Target, holo-[acyl-carrier-protein] synthase from Clostridiales bacterium: MIKGVGLDLCEISRMEGKLTDERFLNRFFTSDEVSYIHSKGKCAAQTLAGLFAAKEALAKALGTGIAFDLKDVSVRHDEAGRPGYTLSGRVEQLAGGDRFHLSVSHDGGMAAAVCIREGQE
Starting binder, a nanobody: DVQLQESGGGSVQAGGSLTLSCTASGLDLEFSNVGWYRQAPGKERELIATIDFIDRVSYKDSVQGRFIITRDNTGDNTKSTVTLQMNRLKPEDTAVYYCNTVEVGSQEDTWGQGTRVTVSS

Computed backbone of the complex, before any changes:
């Protein structure tokens, strides 16, 4: 059963200055995520905005807001480039074995992410 | 110990401007959600402006377009400052103004002691 849905929009331009802000990146993203963002070249800002929106969308789907370490929510990509969540720490405990589905898109200067929390039942 | 200090209050005639500042010791305003509140004589404290940890801002309707909240993350980030520029002040803006902060990932807030603003006709 669906237990929650979260949607977040993030302006890509807001993230442009964050690409070189090592304190921001290391505070809120894993080293793997930072490496991924930087690997995207011209698309780095939209990638960062998408990852940020994905983390916010998950917080909304949980219903807690950001009351946990954002590094405990890691966004990884499969061979086809599809994004997914890897949860750890407190977020993994709050998840309770539920599945979290992610879709990310960008258009018109915005990145969007939707998170669907699906219960095991 | 965590402490917030507001400054910049004072007396001004209607139509004038003031700039309030909020600084902290013992915590990092750079990665905090910060709000400005005010309390007029005989009234409840009200939230009037916010800036979140990625600099998204919001304003109460009564101050929208007149007040501007900003964050300045200087050099070593040991002295991050949040300011509230108050323009076109009205007698009804007379209040004690308070800064409130919550670090991202925390549920604990911290309040300043307040700075008085008096706007005369």
């Amino acid at each position: 059963m669906i237990k929650g849905v979260g949607l977040d929009l993030c302006e890509i331009s807001r993230m442009e200055g964050k690409l070189t802000d090592e304190r921001f990146l290391n505070r809120f993203f894993t080293s793997d995520e930072v490496s991924y963002i930087h690997s995207k070249g011209k698309c780095a800002a939209q990638t960062l905005a998408g990852l940020f929106a994905a983390k916010e969308a998950l917080a909304k789907a949980l219903g807690t807001g950001i009351a946990f370490d954002l590094k405990d929510v890691s966004v990884r990509h499969d061979e086809a480039g599809r994004p997914g969540y890897t949860l750890s720490g407190r977020v993994e405990q709050l998840a309770g074995g539920d599945r979290f589905h992610l879709s990310v898109s960008h258009d018109g200067g915005m990145a969007a992410a939707v998170c669907i929390r699906e219960g095991q039942e | 110990d965590v402490q917030l200090q507001e400054s910049g209050g004072g007396s001004v005639q209607a139509g004038g401007s003031l700039t309030l500042s909020c600084t902290a010791s013992g915590l990092d305003l750079e990665f905090s959600n910060v709000g400005w509140y005010r309390q007029a004589p005989g009234k409840e404290r009200e939230l009037i402006a916010t800036i979140d940890f990625i600099d998204r801002v919001s304003y109460k309707d009564s101050v929208q377009g007149r007040f501007i909240i900003t964050r300045d993350n200087t050099g070593d980030n040991t002295k991050s400052t949040v300011t509230l520029q108050m323009n076109r002040l009205k007698p009804e803006d007379t209040a004690v103004y308070y800064c409130n902060t919550v670090e991202v990932g925390s549920q604990e807030d911290t309040w300043g002691q307040g700075t008085r603003v008096t706007v005369s006709s």

The target is an enzyme that loads the phosphopantetheine arm onto acyl carrier protein. Residues are numbered sequentially along each chain as shown, so the nanobody numbers follow no antibody scheme. Structures and outcomes alike are computed: the binding effects come from scoring interfaces that a model generated, and nothing here is measured.

The site combines helical residues (Arg14, Met15, Lys18, Arg23, Phe24, Arg27, Phe28, Phe52, Glu56, Leu70) with a loop at Ile66, Ala67 and Phe68. It is a greasy surface edged with charge, mostly positive, with the acids Asp21 and Glu56 among the exceptions.

In the starting model, CDR1 places Phe31 against Arg23, Phe24, Arg27 and Phe28, while Asp28 and Glu30 both pair with Arg23. In CDR2, Phe53 and Ile54 cover the greasy patch, the backbone of Asp55 hydrogen-bonds to Arg14, and Arg56 pairs with Glu56. In CDR3, Val104 touches Phe28 and its backbone hydrogen-bonds to Arg27.

Each candidate below is made from the current lead, which is at first the starting binder, and is compared with it.

## R56Y + G105A

R56Y + G105A, applied to this binder, is predicted to yield a looser binder of the target. The current lead stays. Binder Arg56, in CDR2, rests on target Arg14 and forms a salt bridge with target Glu56. Tyr56 instead lies against Thr64 and Gly65, in a changed pose. In CDR3, Gly105 has only slight contact with Ile66, Ala67 and Phe68, and Ala105 has none that lasts. A likely factor is charge: tyrosine cannot replace arginine's salt bridge. The two replacements are not separated.

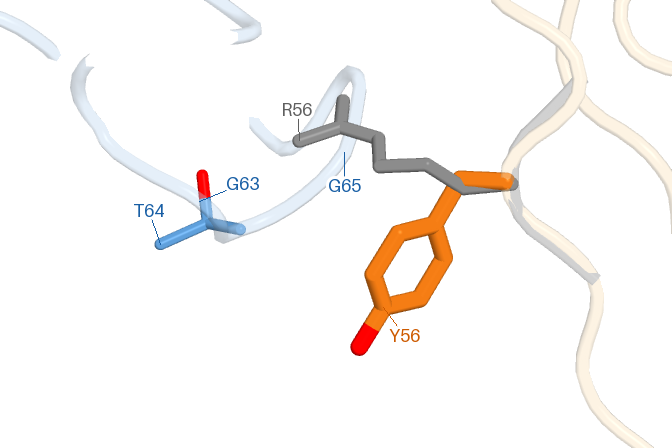
R56Y in close-up, with the old side chain gray, the new one orange and target residues Gly63, Thr64 and Gly65 blue; the old binder is laid onto the new pose. The close-ups each come from a single predicted structure, whose polar contacts are dashed; a bond that most other predictions lack is treated as absent in the text.

## D28Y + R56Y

Entry note: the D28Y + R56Y variant is predicted to bind the target less tightly than the current lead, which is kept. Asp28, in CDR1, starts with a salt bridge to target Arg23. Tyr28 hydrogen-bonds to Asp21 and lies on Phe24 and Phe28, while Tyr56 touches only Thr64. The pose differs again. The new aromatic contacts probably do not repay the two salt bridges given up, though the pair cannot say which loss matters more.

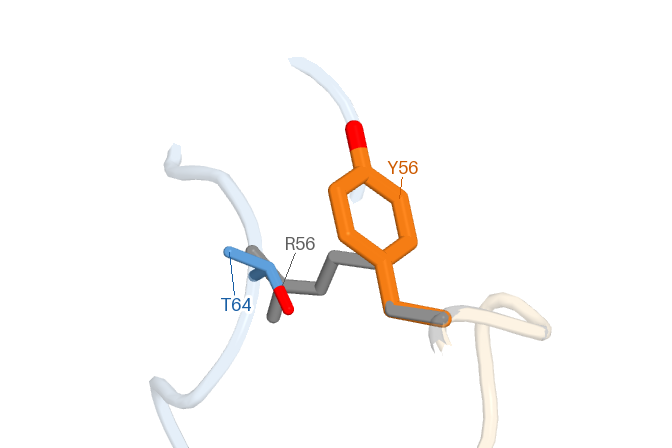
R56Y in close-up, the old binder laid onto the new pose, with target residue Thr64.

## V104P + G105L

Relative to the current lead, V104P + G105L is predicted to make the interaction with the target much weaker. The lead is unchanged. Both positions are in CDR3. Val104 contributes a backbone hydrogen bond to target Arg27 and contact with Phe28; Gly105 just grazes the 66–68 loop. The variant's model is too uncertain to show what replaces these contacts. Proline has no backbone N–H and leucine is much bulkier than glycine, so either could plausibly disturb this stretch.

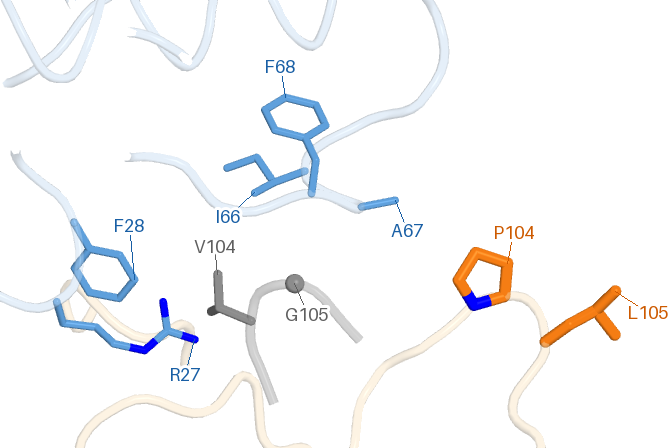
V104P and G105L in close-up, the variant laid onto the earlier design's pose, with target residues Arg27, Phe28, Ile66, Ala67 and Phe68.

## E30G + F31P

After E30G + F31P, the predicted affinity for the target is far lower, and the lead stands. In CDR1, Glu30 pairs with target Arg23 but also sits near the like-charged Asp21. Its neighbor Phe31 covers Arg23, Phe24, Arg27 and Phe28. The model gives no trustworthy placement for Gly30 or Pro31. The likely cost is the large aromatic side chain, which proline cannot match in size, but glycine removes a side chain too.

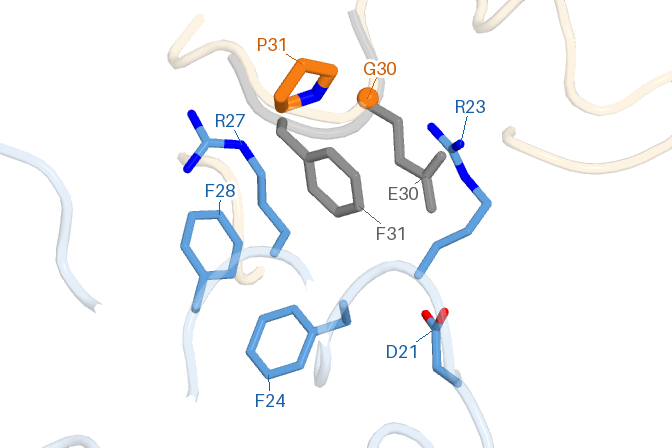
E30G and F31P in close-up, the variant laid onto the earlier design's pose, with target residues Asp21, Arg23, Phe24, Arg27 and Phe28.

## E30Q + S32Y

The E30Q + S32Y variant's engagement with the target likely intensifies, and it becomes the current lead. Gln30 gives up the salt bridge with target Arg23 and keeps only light contact with Asp21 and Arg23. Position 32, also in CDR1, has no lasting target contact as serine or as tyrosine. Elsewhere, Phe53 now reaches Phe24. One plausible reason is that neutral glutamine ends the repulsion between Glu30 and Asp21. Any share owed to Tyr32 is unknown.

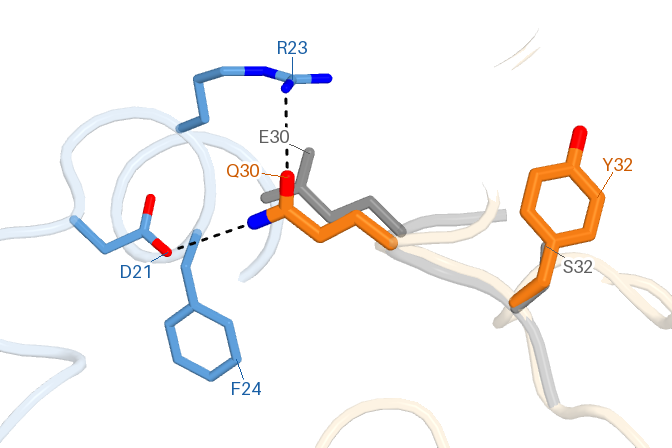
E30Q and S32Y in close-up, with target residues Asp21, Arg23 and Phe24.

## Q30D + D55Y + G105Y

Q30D + D55Y + G105Y, applied to this binder, is predicted to yield a far looser binder of the target, so the lead holds. Asp30 brings a negative charge back to the neighborhood of target Asp21. Asp55, in CDR2, had a backbone hydrogen bond to Arg14, and Gly105 had its slight touch on the 66–68 loop. None of the three new side chains is placed reliably. Renewed repulsion at position 30 may contribute, as may the bulk of two tyrosines, but the three effects are entangled.

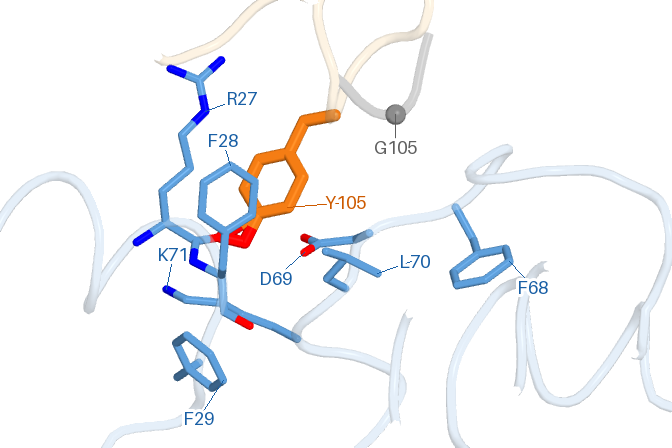
G105Y in close-up, with target residues Arg27, Phe28, Phe29, Phe68, Asp69, Leu70 and Lys71.

## F53M + E103D

Entry note: the F53M + E103D variant is predicted to bind the target less tightly than the current lead, which remains in place. Phe53, in CDR2, covers target Phe24, Phe28, Phe52 and Ile66; Met53 keeps only Phe28 and Phe52. In CDR3, Glu103 has a salt bridge with Arg27, whereas the shorter Asp103 merely brushes Gly65 and Ile66. The pose shifts, and Arg56 loses its salt bridge with Glu56 while Val104 loses its contacts. New hydrogen bonds from Arg56 to the backbone of Leu9, and from the backbone of framework Asn77 to Arg23, seem not to compensate. Methionine's lack of an aromatic ring may matter among these phenylalanines.

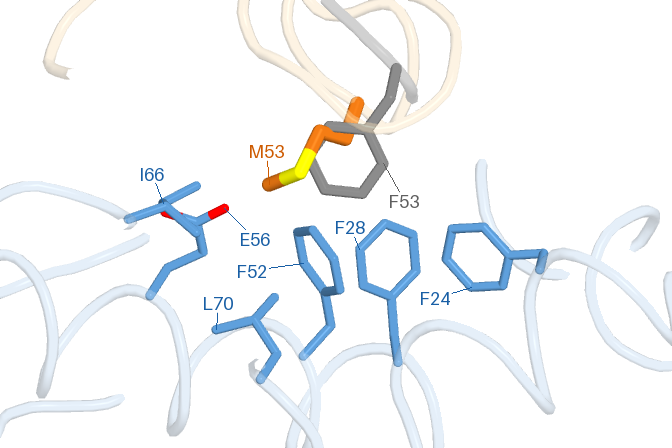
F53M in close-up, with target residues Phe24, Phe28, Phe52, Glu56, Ile66 and Leu70.

## D28E + F31L

Relative to the current lead, D28E + F31L is predicted to make the interaction with the target much weaker. The lead is retained. Asp28 has its salt bridge with target Arg23, and Phe31 its broad contact with Arg23, Phe24, Arg27 and Phe28. Glutamate keeps the charge and leucine stays greasy, so both replacements look mild. Even so, the model settles on no dependable interface, and the contacts do not explain why.

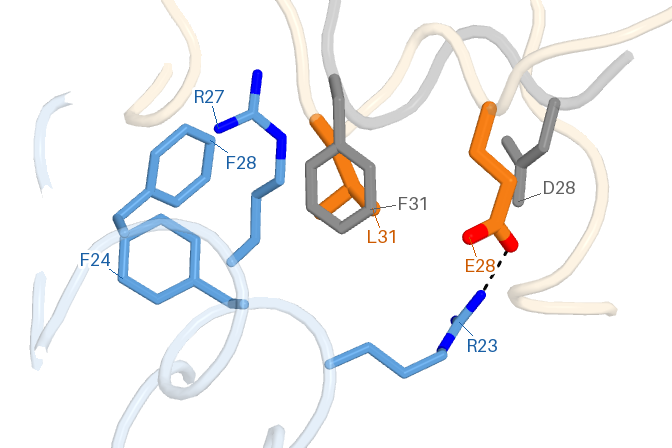
D28E and F31L in close-up, with target residues Arg23, Phe24, Arg27 and Phe28.

## Q30N + I54T

After Q30N + I54T, the predicted affinity for the target is far lower, and the lead is not replaced. Ile54, in CDR2, lies on target Arg14, Met15, Phe24 and Phe52, and its backbone hydrogen-bonds to Arg14. Gln30 touches Asp21 and Arg23 lightly. The variant's contacts cannot be read with confidence. Threonine is smaller and more polar than isoleucine, a probable handicap on a greasy surface, though Asn30 changes at the same time.

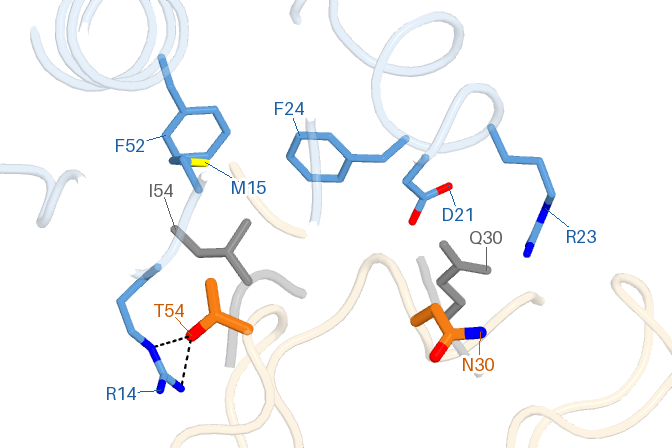
Q30N and I54T in close-up, with target residues Arg14, Met15, Asp21, Arg23, Phe24 and Phe52.

## Q30W + F31D + E103D

The Q30W + F31D + E103D variant's engagement with the target likely fades, and by a wide margin. The lead carries on. Phe31 gives up its place over target Phe24 and Phe28 to a small, charged aspartate, while Trp30 puts a large ring where Gln30 made light contact. Asp103 again shortens the side chain that pairs with Arg27. No reliable interface emerges. A charge facing phenylalanines is a likely problem, but three changes at once leave the blame open.

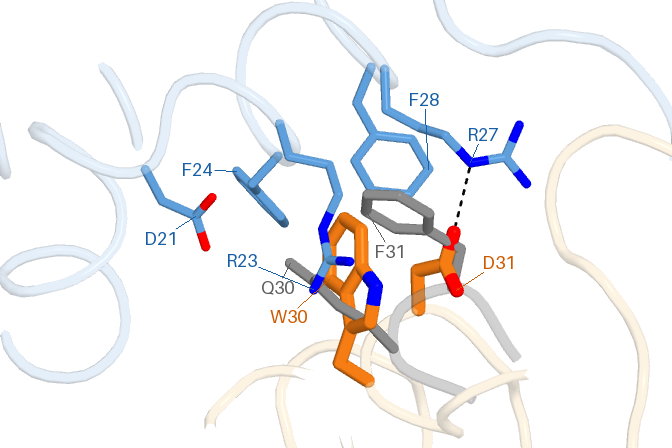
Q30W and F31D in close-up, with target residues Asp21, Arg23, Phe24, Arg27 and Phe28.

## F31Y + R56Y

F31Y + R56Y, applied to this binder, is predicted to yield a far looser binder of the target, leaving the lead as it is. In this lead, Arg56 forms salt bridges with both Asp8 and Glu56 of the target and rests on Arg14. Tyr31 keeps the aromatic ring of Phe31 but adds a polar hydroxyl. Neither new side chain has a dependable position. The loss of arginine's positive charge beside two acids is a reasonable suspect; the part played by Tyr31 is unresolved.

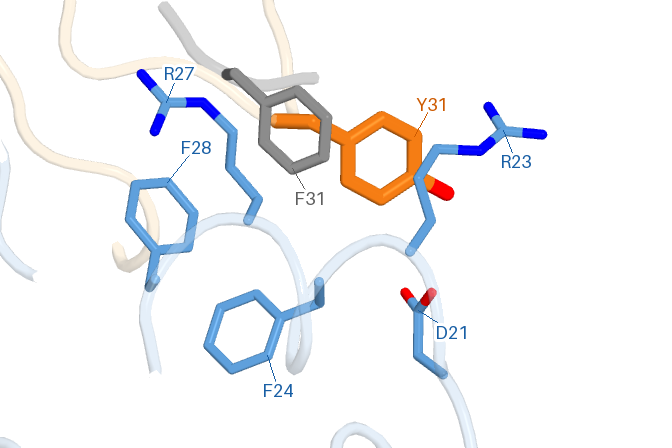
F31Y in close-up, with target residues Asp21, Arg23, Phe24, Arg27 and Phe28.

## D28E + F31L + S106T

Entry note: the D28E + F31L + S106T variant is predicted to bind the target more tightly than the current lead, and it takes over that role. Glu28 keeps the salt bridge with target Arg23 and also lies against it. Leu31 touches Phe24 and Arg27, fewer residues than Phe31 did. Elsewhere, Phe53 reaches Leu70, Asp55 gains a salt bridge with Lys18, and Gln107 hydrogen-bonds to the backbone of Ile66. Ile54's backbone bond to Arg14 and Arg56's salt bridge with Asp8 are lost.

D28E + F31L has already been tried on the same lead without S106T, and fared far worse. Yet position 106, in CDR3, has no lasting target contact before or after, so the contacts do not explain the difference.

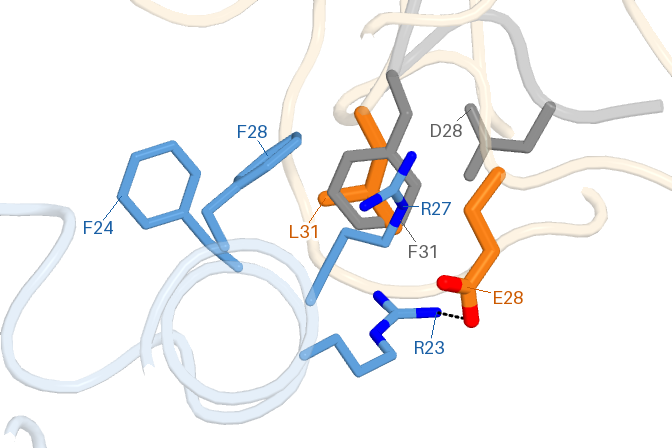
D28E and F31L in close-up, with target residues Arg23, Phe24, Arg27 and Phe28.

## L31F + R56G

Relative to the current lead, L31F + R56G is predicted to make the interaction with the target much weaker. The lead stays put. Phe31 restores the original residue, while Gly56 removes the side chain that rests on target Arg14 and pairs with Glu56. The resulting interface is not modelled reliably. Glycine can offer no charge to Glu56, which probably hurts, but the return to Phe31 is not tested separately.

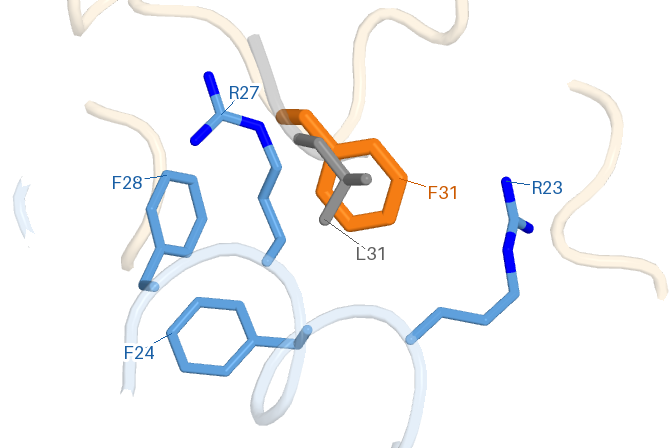
L31F in close-up, with target residues Arg23, Phe24, Arg27 and Phe28.

## Q30E + L31F

After Q30E + L31F, the predicted affinity for the target is lower, and the lead persists. Both CDR1 positions return to their starting residues. Gln30 had a hydrogen bond to target Asp21; Glu30 pairs with Arg23 but again sits near Asp21 with the same charge. Phe31 recovers its contact with Arg23, Phe24, Arg27 and Phe28. Glu28 no longer lies against Arg23, and Glu103 loses its salt bridge with Arg27. Repulsion at position 30 is a plausible cost, and the wider reach of Phe31 does not make up the difference.

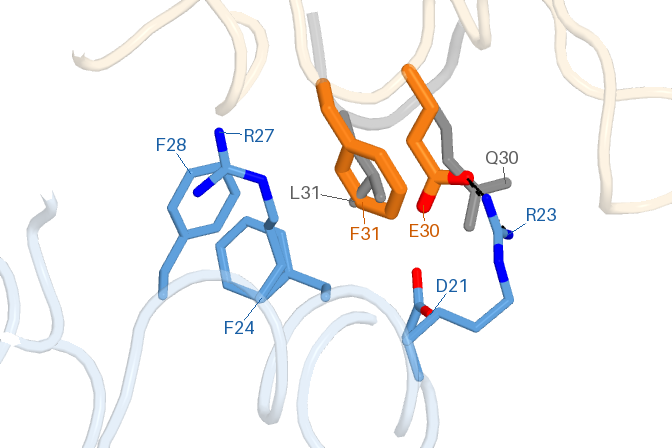
Q30E and L31F in close-up, with target residues Asp21, Arg23, Phe24, Arg27 and Phe28.

## V102E + D109Q

The V102E + D109Q variant's engagement with the target likely intensifies, and it becomes the current lead. Both positions are in CDR3, and neither has a lasting target contact before or after. The model even loses two contacts nearby: Glu103's salt bridge with target Arg27 and Gln107's hydrogen bond to the backbone of Ile66. Nothing in the contacts accounts for the gain.

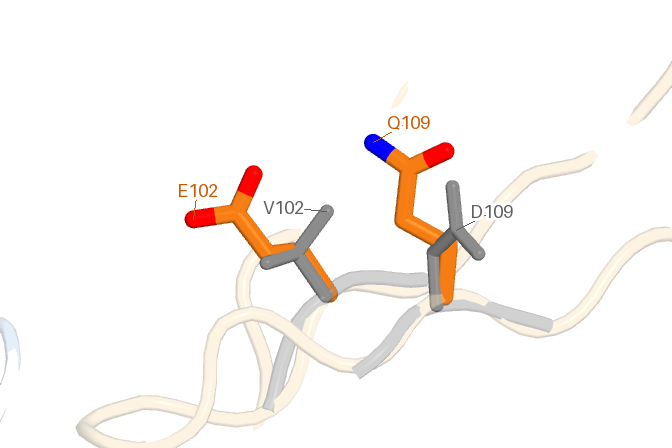
V102E and D109Q in close-up, with no target residue near enough to be drawn.

## E28Y + F53V

E28Y + F53V, applied to this binder, is predicted to yield a looser binder of the target. The current lead is kept. Tyr28 trades the salt bridge with target Arg23 for a hydrogen bond to Asp21 while still touching both residues. Val53 retains Phe24, Phe28 and Phe52 but loses Ile66 and Leu70, though its backbone gains a hydrogen bond to Lys18. The pose shifts, and Ile54 and Arg56 come away from Arg14, as does Asp55 from Lys18. Valine is probably too small to cover what phenylalanine covers; Tyr28 may add to the loss.

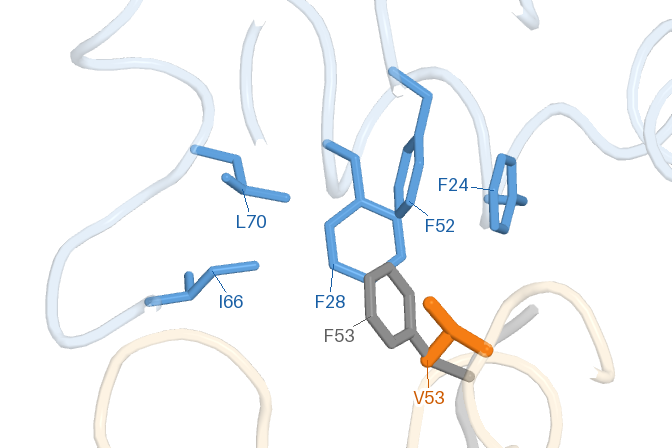
F53V in close-up, with target residues Phe24, Phe28, Phe52, Ile66 and Leu70.

## The final lead

The best design overall carries D28E + E30Q + F31L + S32Y + V102E + S106T + D109Q, and is predicted to bind far more tightly than the starting binder.

Final binder: DVQLQESGGGSVQAGGSLTLSCTASGLELQLYNVGWYRQAPGKERELIATIDFIDRVSYKDSVQGRFIITRDNTGDNTKSTVTLQMNRLKPEDTAVYYCNTEEVGTQEQTWGQGTRVTVSS

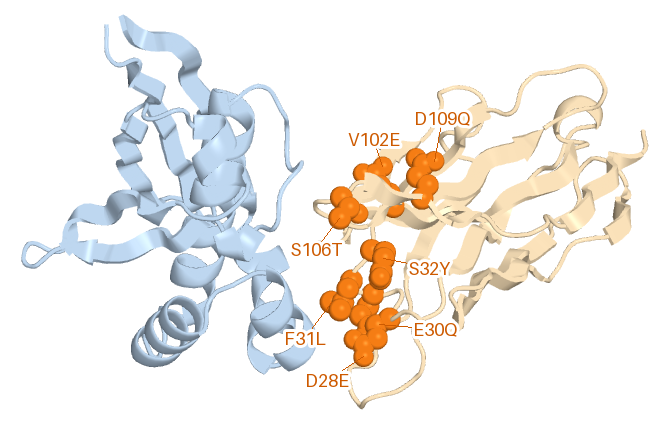
The whole final complex, target pale blue and binder pale orange, with the side chains that differ from the start as orange spheres.

## What this target wants from a binder

The predictions favor a greasy CDR2 center flanked by charges that match the target. Position 53 wants a phenylalanine over Phe24, Phe28, Phe52, Ile66 and Leu70; methionine and valine both came with weaker predictions. Position 54 suits isoleucine, with threonine doubtful. Position 56 wants arginine facing Glu56: tyrosine and glycine never helped, though always alongside other changes.

In CDR1, position 28 favors an acid for Arg23, and tyrosine did poorly there twice. Position 30 favors neutral glutamine near Asp21, while acids look risky. Position 31 needs a greasy side chain; leucine serves in the final lead, but its advantage over phenylalanine is not isolated.

In CDR3, it seems wise to keep Val104 and Gly105, whose backbones hydrogen-bond to Arg27 and Phe68 in the final model. Every replacement tried at 105 came with a loss, never alone. Glu103's salt bridge looks dispensable, since the final lead lacks it. The gains that came with changes at 102, 106 and 109 have no explanation in the contacts, so they are weak grounds for a general rule.